Scientist: What surface does this antibody Fv cover on its target, a bacterial NIPSNAP domain-containing protein?

The target: MVYLQASIKLRPGTLPQFVSLLNQLTPLVGKHGWKLLGSYASAIGRLNTVVDLWELPDPNALQAALSDPEMQKFAPQINEVIEDETLALLMKLPIG

The starting Fv: VH: QVQLQESGPGLVKPSETLSLTCTVSGFSVSDDAVHWVRQAPGKGLEWLGVILSDGSTLYNTPFTSRLTISVDTSKNQFSLKLSSVTAADTAVYYCARKGPQPGYHWGQGTLVTVSS VL: EIVLTQSPDFQSVTPKEKVTITCRASQSEGFLVHWYQQKPDQSPKLLIKHVFRLQSGIPSRFSGSGSGTDFTLTINSLEAEDAATYYCQQEYENRITFGQGTKLEIK

Backbone model:
Amino acid sequence: MVYLQASIKLRPGTLPQFVSLLNQLTPLVGKHGWKLLGSYASAIGRLNTVVDLWELPDPNALQAALSDPEMQKFAPQINEVIEDETLALLMKLPIG
Amino acid sequence: QVQLQESGPGLVKPSETLSLTCTVSGFSVSDDAVHWVRQAPGKGLEWLGVILSDGSTLYNTPFTSRLTISVDTSKNQFSLKLSSVTAADTAVYYCARKGPQPGYHWGQGTLVTVSS
Amino acid sequence: EIVLTQSPDFQSVTPKEKVTITCRASQSEGFLVHWYQQKPDQSPKLLIKHVFRLQSGIPSRFSGSGSGTDFTLTINSLEAEDAATYYCQQEYENRITFGQGTKLEIK
Repeated sequence: MVYLQASIKLRPGTLPQFVSLLNQLTPLVGKHGWKLLGSYASAIGRLNTVVDLWELPDPNALQAALSDPEMQKFAPQINEVIEDETLALLMKLPIG
Repeated sequence: QVQLQESGPGLVKPSETLSLTCTVSGFSVSDDAVHWVRQAPGKGLEWLGVILSDGSTLYNTPFTSRLTISVDTSKNQFSLKLSSVTAADTAVYYCARKGPQPGYHWGQGTLVTVSS
Repeated sequence: EIVLTQSPDFQSVTPKEKVTITCRASQSEGFLVHWYQQKPDQSPKLLIKHVFRLQSGIPSRFSGSGSGTDFTLTINSLEAEDAATYYCQQEYENRITFGQGTKLEIK
């Protein structure tokens, strides 16, 4: 298991559209084994920022989803809502 | 205002050590990783290595025995040393920083020619 | 070691034509492909990250796609200013790999 953190900068005023978009994308990436662990909008700090945390079966699931033609059809909607994103693959720490 | 500027001698003799500096402004050397990339005339981009914010380094495999990347925090400078150079090391050398913005901030590059 | 192999190495193209450049990764590890444009005597410029995400200020005639280990950069209706060398690039665990480059010339 690996984890994906998506740090997302939204275009101003698009948080409702982002939530709708995420609901449409979740089942799509779910075909590649992604599980959404949480989606968190900034309450304090930078405006228009969302952090999504996903569980992935392995690093290849990231590329598989982003290379899916159905995912790429969302590019116009993504461009209208998301200004930028940073993706990080994470390993879970063995905490007691 | 993030700026990176490479500098060093334009000419290095074969078998000597190529030594370059990258002077940075607009960020702290402790905040971001800095990569070194080179490009031989008429050829493609070749990654040399990276120095991370904690001072650790990673080198591309062909260069592990010849390459040293370091940082001088007091001068806000990164350095590259490549030992035992040959004509194959003739290239434009770039430093590049990956910051919070998308993509990399690249320096202008500096040409180093290895010639007797 | 990940090797990125681009095709073609060189292409002479007419303005307004559609151009497709491919990049093949030697392994299917979880790498994301990015695309750079480099004009003569200039530093590389990021066009597309994360397979298909067009960067701010880049014309919409540029697009990216991928399937498995095969990735493409498409220029729909080429313009003269697009004459440049194009590189695919991946980054994994702070290591970078570039494709060998594809040079586009006009005419």

Colleague: It covers helices and an adjoining strand, where hydrophobic side chains lie beside an acidic stretch. All structures and outcomes here are computed predictions, so real binding may differ. Numbering is sequential along each chain. Binder residues carry VH or VL, and unlabelled residues are the target's. Each variant is compared with the reference, the best design so far.

Scientist: What does VH Gln101Gly + VL Glu29Tyr do?

Colleague: It ranks lower than the start. VH Gln101, in CDR-H3, has no steady contact, and VL Glu29, in CDR-L1, only grazes Asn60 and Gln63. The variant has no reliable pose, and such sparse contacts leave the loss unexplained.

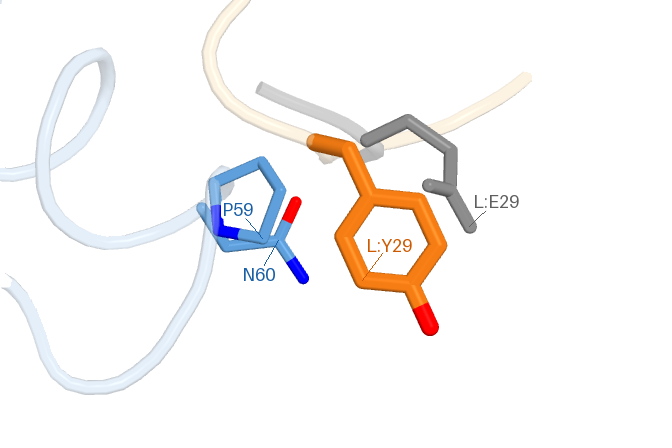
VL Glu29Tyr laid onto the reference pose near Pro59 and Asn60, with the old side chain gray, the new one orange and target residues blue. Each close-up shows one of several predicted models, with close polar atoms joined by dashes; the text goes by what most predictions agree on, which may be fewer bonds.

Scientist: And VL Glu29Tyr + VL Tyr92Phe?

Colleague: Predicted affinity falls, and the placement is again uncertain. VL Tyr92, in CDR-L3, has no lasting contact to lose. The shared VL Glu29Tyr swap may fit poorly at the interface rim, though it never appears alone.

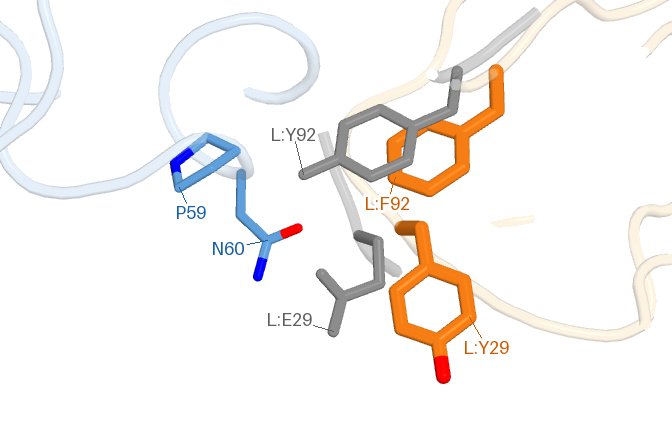
VL Glu29Tyr + VL Tyr92Phe, with the target's Pro59 and Asn60.

Scientist: How about VL Ser28Pro + VL Arg53Tyr?

Colleague: That is predicted to impair binding severely. VL Ser28 only brushes the target, but VL Arg53, in CDR-L2, lies against Ile78, forms a salt bridge with Glu85, and hydrogen-bonds to Asn79 and the Ile82 backbone. No dependable pose emerges, but a neutral tyrosine cannot supply that salt bridge.

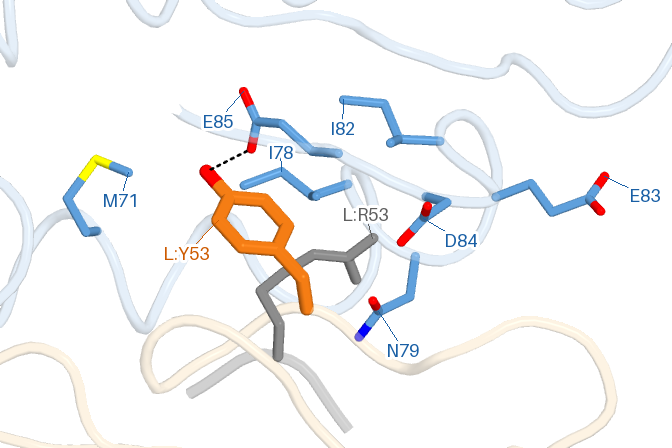
VL Arg53Tyr beside Ile78, Asn79, Ile82 and Glu85.

Scientist: What about VL Gly30Trp + VL Leu32Trp + VL Arg53Asn?

Colleague: It ranks far lower, with no trustworthy pose. In the reference's CDR-L1, the VL Gly30 backbone hydrogen-bonds to Asn60, and VL Leu32 rests on Leu62 and Leu66. Two tryptophans may crowd that helix, while asparagine lacks arginine's reach and charge.

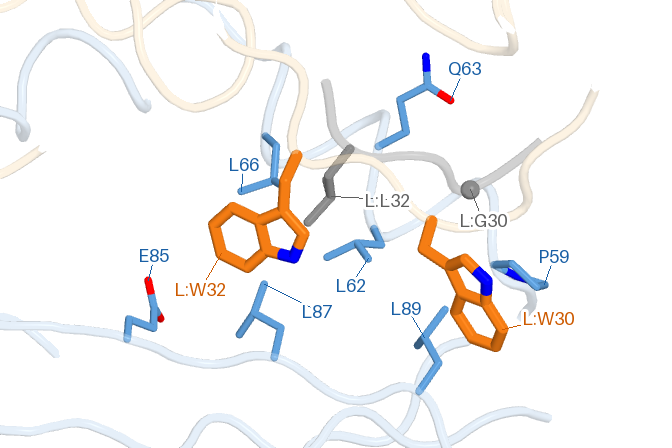
VL Gly30Trp + VL Leu32Trp near Pro59, Leu62, Gln63 and Leu66.

Scientist: How does VH Pro102Val + VL His50Met + VL Arg53Tyr fare?

Colleague: The modelled interaction gets much weaker. All three original residues meet the strand: VH Pro102 touches Asp84, while VL His50 contacts Leu87 and joins VL Arg53 in bonding to Glu85. The new contacts are uncertain, but the swaps plausibly cost Glu85 two polar partners.

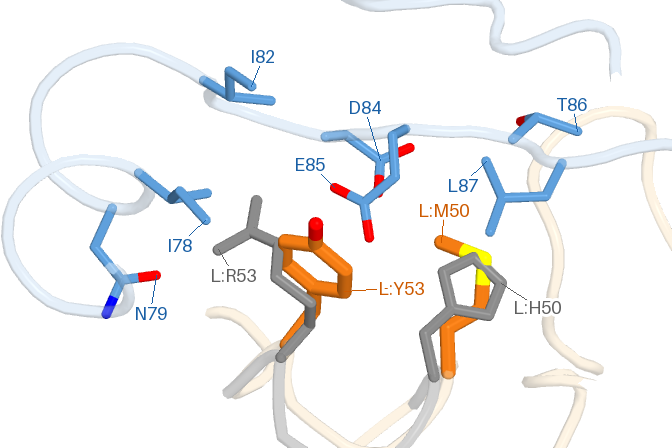
VL His50Met + VL Arg53Tyr laid onto the reference pose near Ile78, Glu85 and Leu87.

Scientist: And VL Gly30Ser + VL Arg53Lys?

Colleague: Predicted affinity falls sharply, and the pose is unresolved. Lysine keeps the charge but lacks the flat guanidinium group that can bond to Asn79, Ile82 and Glu85 together. Charge alone may be insufficient, although serine could also disturb the VL Gly30 bond to Asn60.

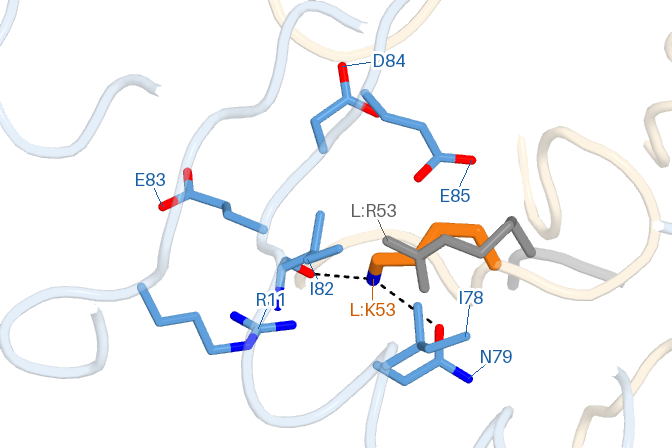
VL Arg53Lys with Asn79, Ile82 and Glu85.

Scientist: What happens with VL Leu32Tyr + VL Arg53Gly?

Colleague: It is predicted to weaken binding greatly. Glycine removes the side chain that pairs with Glu85, and tyrosine puts a larger ring where leucine meets Leu62 and Leu66. Without a reliable pose, the ring's fit is unknown.

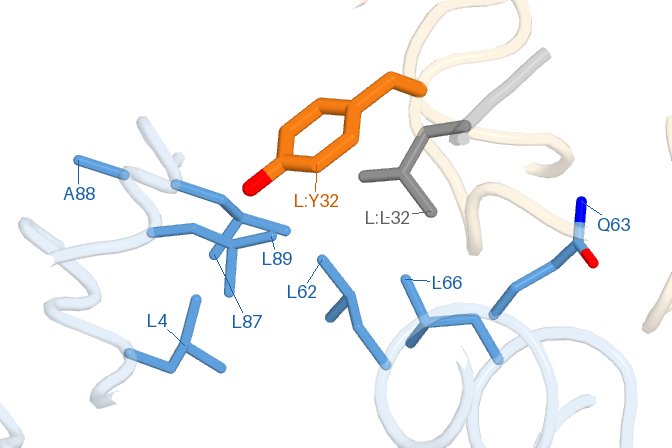
VL Leu32Tyr laid onto the reference pose near Leu62, Gln63, Leu66 and Leu87.

Scientist: What of VL Ser28Thr + VL His50Tyr + VL Arg53Ser?

Colleague: This variant ranks far lower and cannot be placed with confidence. VL Ser28 is peripheral, but both partners of Glu85 change again. Serine is probably too short to link helix and strand as arginine does.

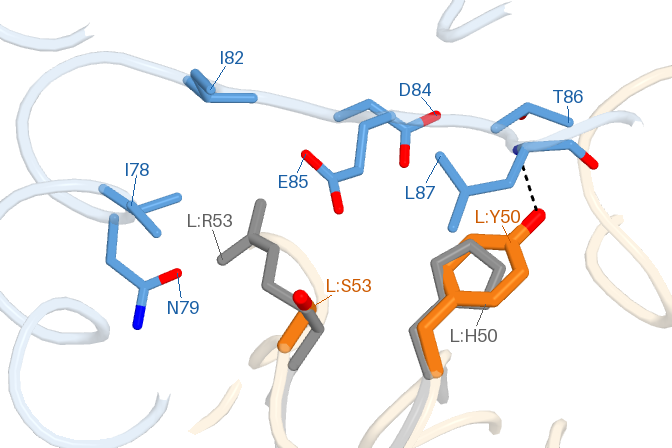
VL His50Tyr + VL Arg53Ser near Ile78, Asn79, Glu85 and Leu87.

Scientist: And VH Pro102Arg + VL Arg53Asn?

Colleague: Predicted affinity falls steeply, so the start remains the reference. An arginine replacing the proline beside Asp84 might suit that acid, but no settled pose supports this. Every variant lacking VL Arg53 suffers a large loss, which implicates it strongly, though other swaps always come along.

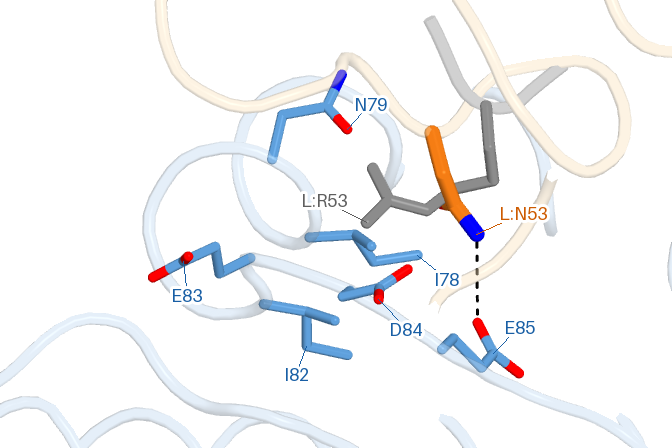
VL Arg53Asn beside Ile78, Asn79, Asp84 and Glu85.

Scientist: What does VH Pro100Asn + VL Phe31Ser do?

Colleague: It is predicted to improve binding and becomes the reference. VH Asn100 grazes Leu87, where proline has no steady contact, and VL Ser31 brushes Gln63 as phenylalanine does. The pose shifts: VL Leu32 trades Leu62 for Gln63, VL His50 gains Leu66 but loses its hydrogen bond to Glu85, and VH Pro102 leaves Asp84. Shedding a rigid proline or a little-used ring may let the Fv settle differently.

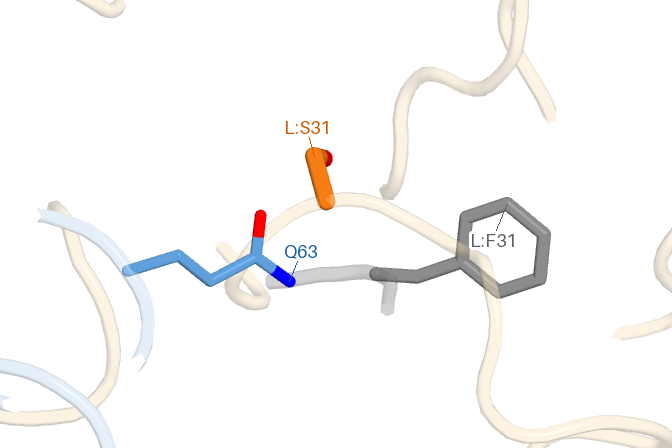
VL Phe31Ser near Gln63, with the old binder laid onto the new pose.

Scientist: How about VH Asp32Tyr + VL Gln55Ala?

Colleague: The modelled interaction gets stronger, and both swaps carry forward. Neither position, in CDR-H1 and CDR-L2 respectively, holds a steady contact before or after. Neighbouring VL Ser56 now rests against Asp84, so the benefit may be indirect, but the contacts do not show which swap matters.

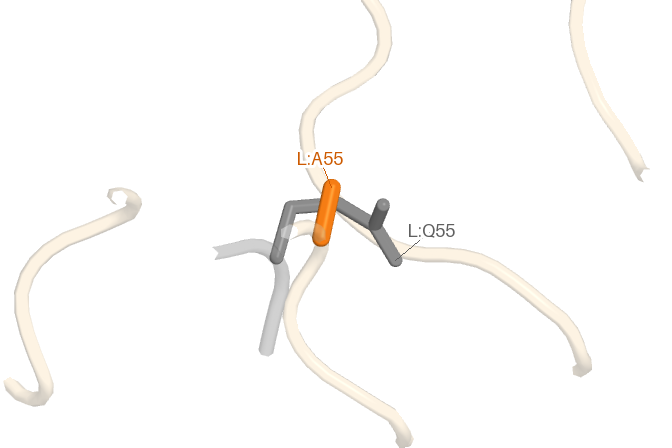
VL Gln55Ala, with no target residue close enough to draw.

Scientist: And VH Ser30Thr + VL Val33Phe + VL Val51Phe?

Colleague: Predicted affinity rises, and all three join the reference. In CDR-L2, VL Val51 by now only skims Leu66 and Gln72, whereas phenylalanine lies across Gln63, Leu66 and Ser67. VL Phe52 also gains Ile78, while VL Leu32 loses Leu66. The larger ring plausibly covers the helix better. The other two positions have no steady contact either way, but could contribute by shaping the loops.

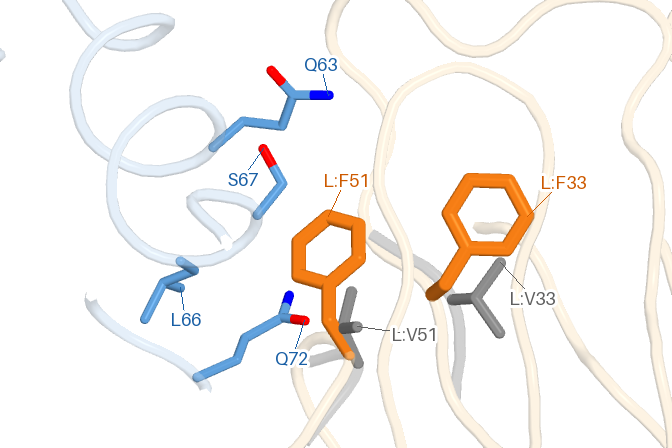
VL Val33Phe + VL Val51Phe with Gln63, Leu66, Ser67 and Gln72.

Scientist: What about VH Gln101Ser + VL Ser56Asp?

Colleague: It ranks far lower. In this reference, VH Gln101 sits against Thr86 and hydrogen-bonds to the Leu87 backbone, whereas serine merely grazes Glu83 and Asp84. VL Asp56 gives up serine's contact with Asp84 for a salt bridge to Arg11. The pose shifts, and VL Lys49 loses its hydrogen bond to the Glu85 backbone. New bonds elsewhere, including VL His50 to Glu85, do not compensate. Lost glutamine reach or repulsion from the acidic strand could be responsible.

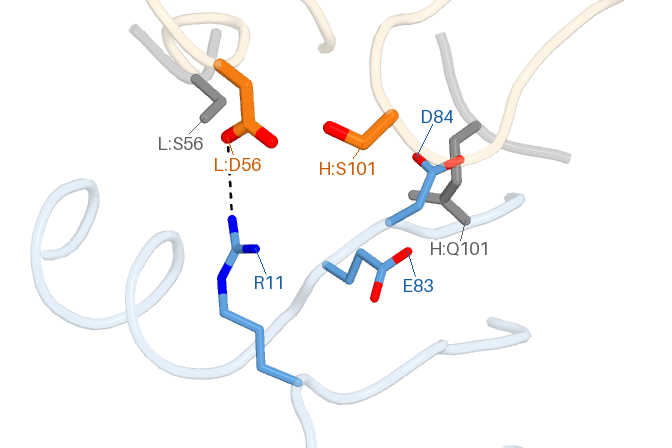
VH Gln101Ser + VL Ser56Asp near Arg11, Glu83 and Asp84, with the old binder laid onto the new pose.

Scientist: How does VL Ser31Asn + VL Phe52Tyr fare?

Colleague: The pair is predicted to weaken binding markedly. VL Asn31 brushes Gln63 just as serine does. VL Phe52 nestles among Leu66, Met71, Gln72, Ala75 and Ile78, and tyrosine loses Leu66 and Met71. Its hydroxyl is probably hard to bury in this largely nonpolar patch.

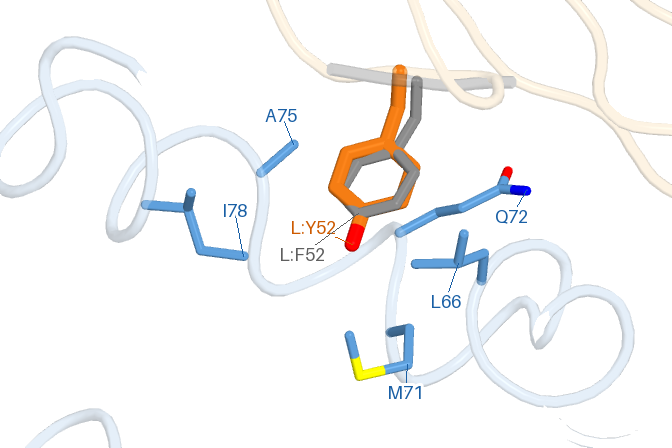
VL Phe52Tyr among Leu66, Met71, Gln72, Ala75 and Ile78.

Scientist: And VL Gly30His + VL Phe52Tyr?

Colleague: The modelled interaction gets much weaker. VL His30 meets Pro59 and hydrogen-bonds to Asn60, where glycine now makes only glancing contact. However, VL Tyr52 loses Ile78 this time, and VH Gln101 moves its hydrogen bond from the Leu87 backbone to Thr86. The tyrosine, common to two large losses, is the likelier cause, though neither variant isolates it.

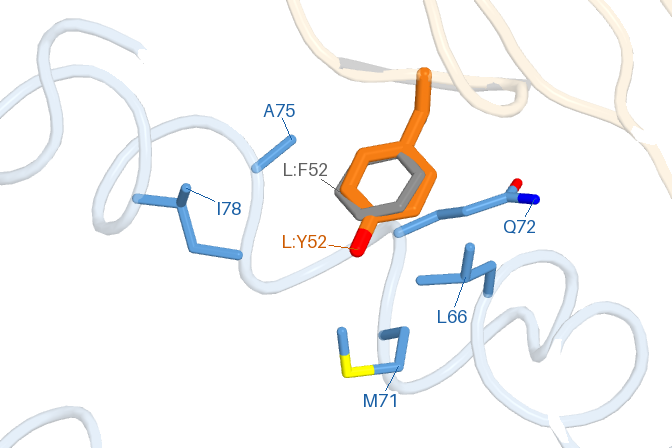
VL Phe52Tyr with the target's Leu66, Met71, Gln72, Ala75 and Ile78.

Scientist: Which design ranks highest overall?

Colleague: The one carrying VH Ser30Thr + VH Asp32Tyr + VH Pro100Asn + VL Phe31Ser + VL Val33Phe + VL Val51Phe + VL Gln55Ala. It ranks far above the start, with a confidently predicted interface.

Its sequence: VH: QVQLQESGPGLVKPSETLSLTCTVSGFSVTDYAVHWVRQAPGKGLEWLGVILSDGSTLYNTPFTSRLTISVDTSKNQFSLKLSSVTAADTAVYYCARKGNQPGYHWGQGTLVTVSS VL: EIVLTQSPDFQSVTPKEKVTITCRASQSEGSLFHWYQQKPDQSPKLLIKHFFRLASGIPSRFSGSGSGTDFTLTINSLEAEDAATYYCQQEYENRITFGQGTKLEIK

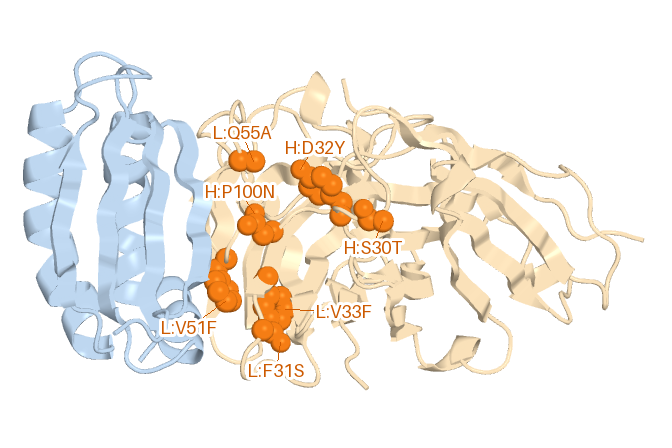
The whole final complex, with the target pale blue, the binder pale orange and side chains that differ from the start as orange spheres.

Scientist: So what does this target want from a binder?

Colleague: The predictions favor an interface centred on CDR-L2. Against the helices, they favor nonpolar rings: VL Phe51 over Gln63, Leu66 and Ser67, and VL Phe52 between Leu66, Met71 and Ile78. Along the strand, they favor long positive or polar side chains: VL Arg53 linking Glu85 to Asn79, framework VL Lys49 pairing with Asp84, and VH Gln101 reaching the Leu87 backbone.

Since the swaps come in groups, the cautions are inferences. The predictions argue against replacing VL Arg53, even with lysine, adding a hydroxyl to VL Phe52, or putting tyrosine at VL 29. They also disfavor shortening VH Gln101 while placing an acid at VL 56, beside the target's own acidic stretch.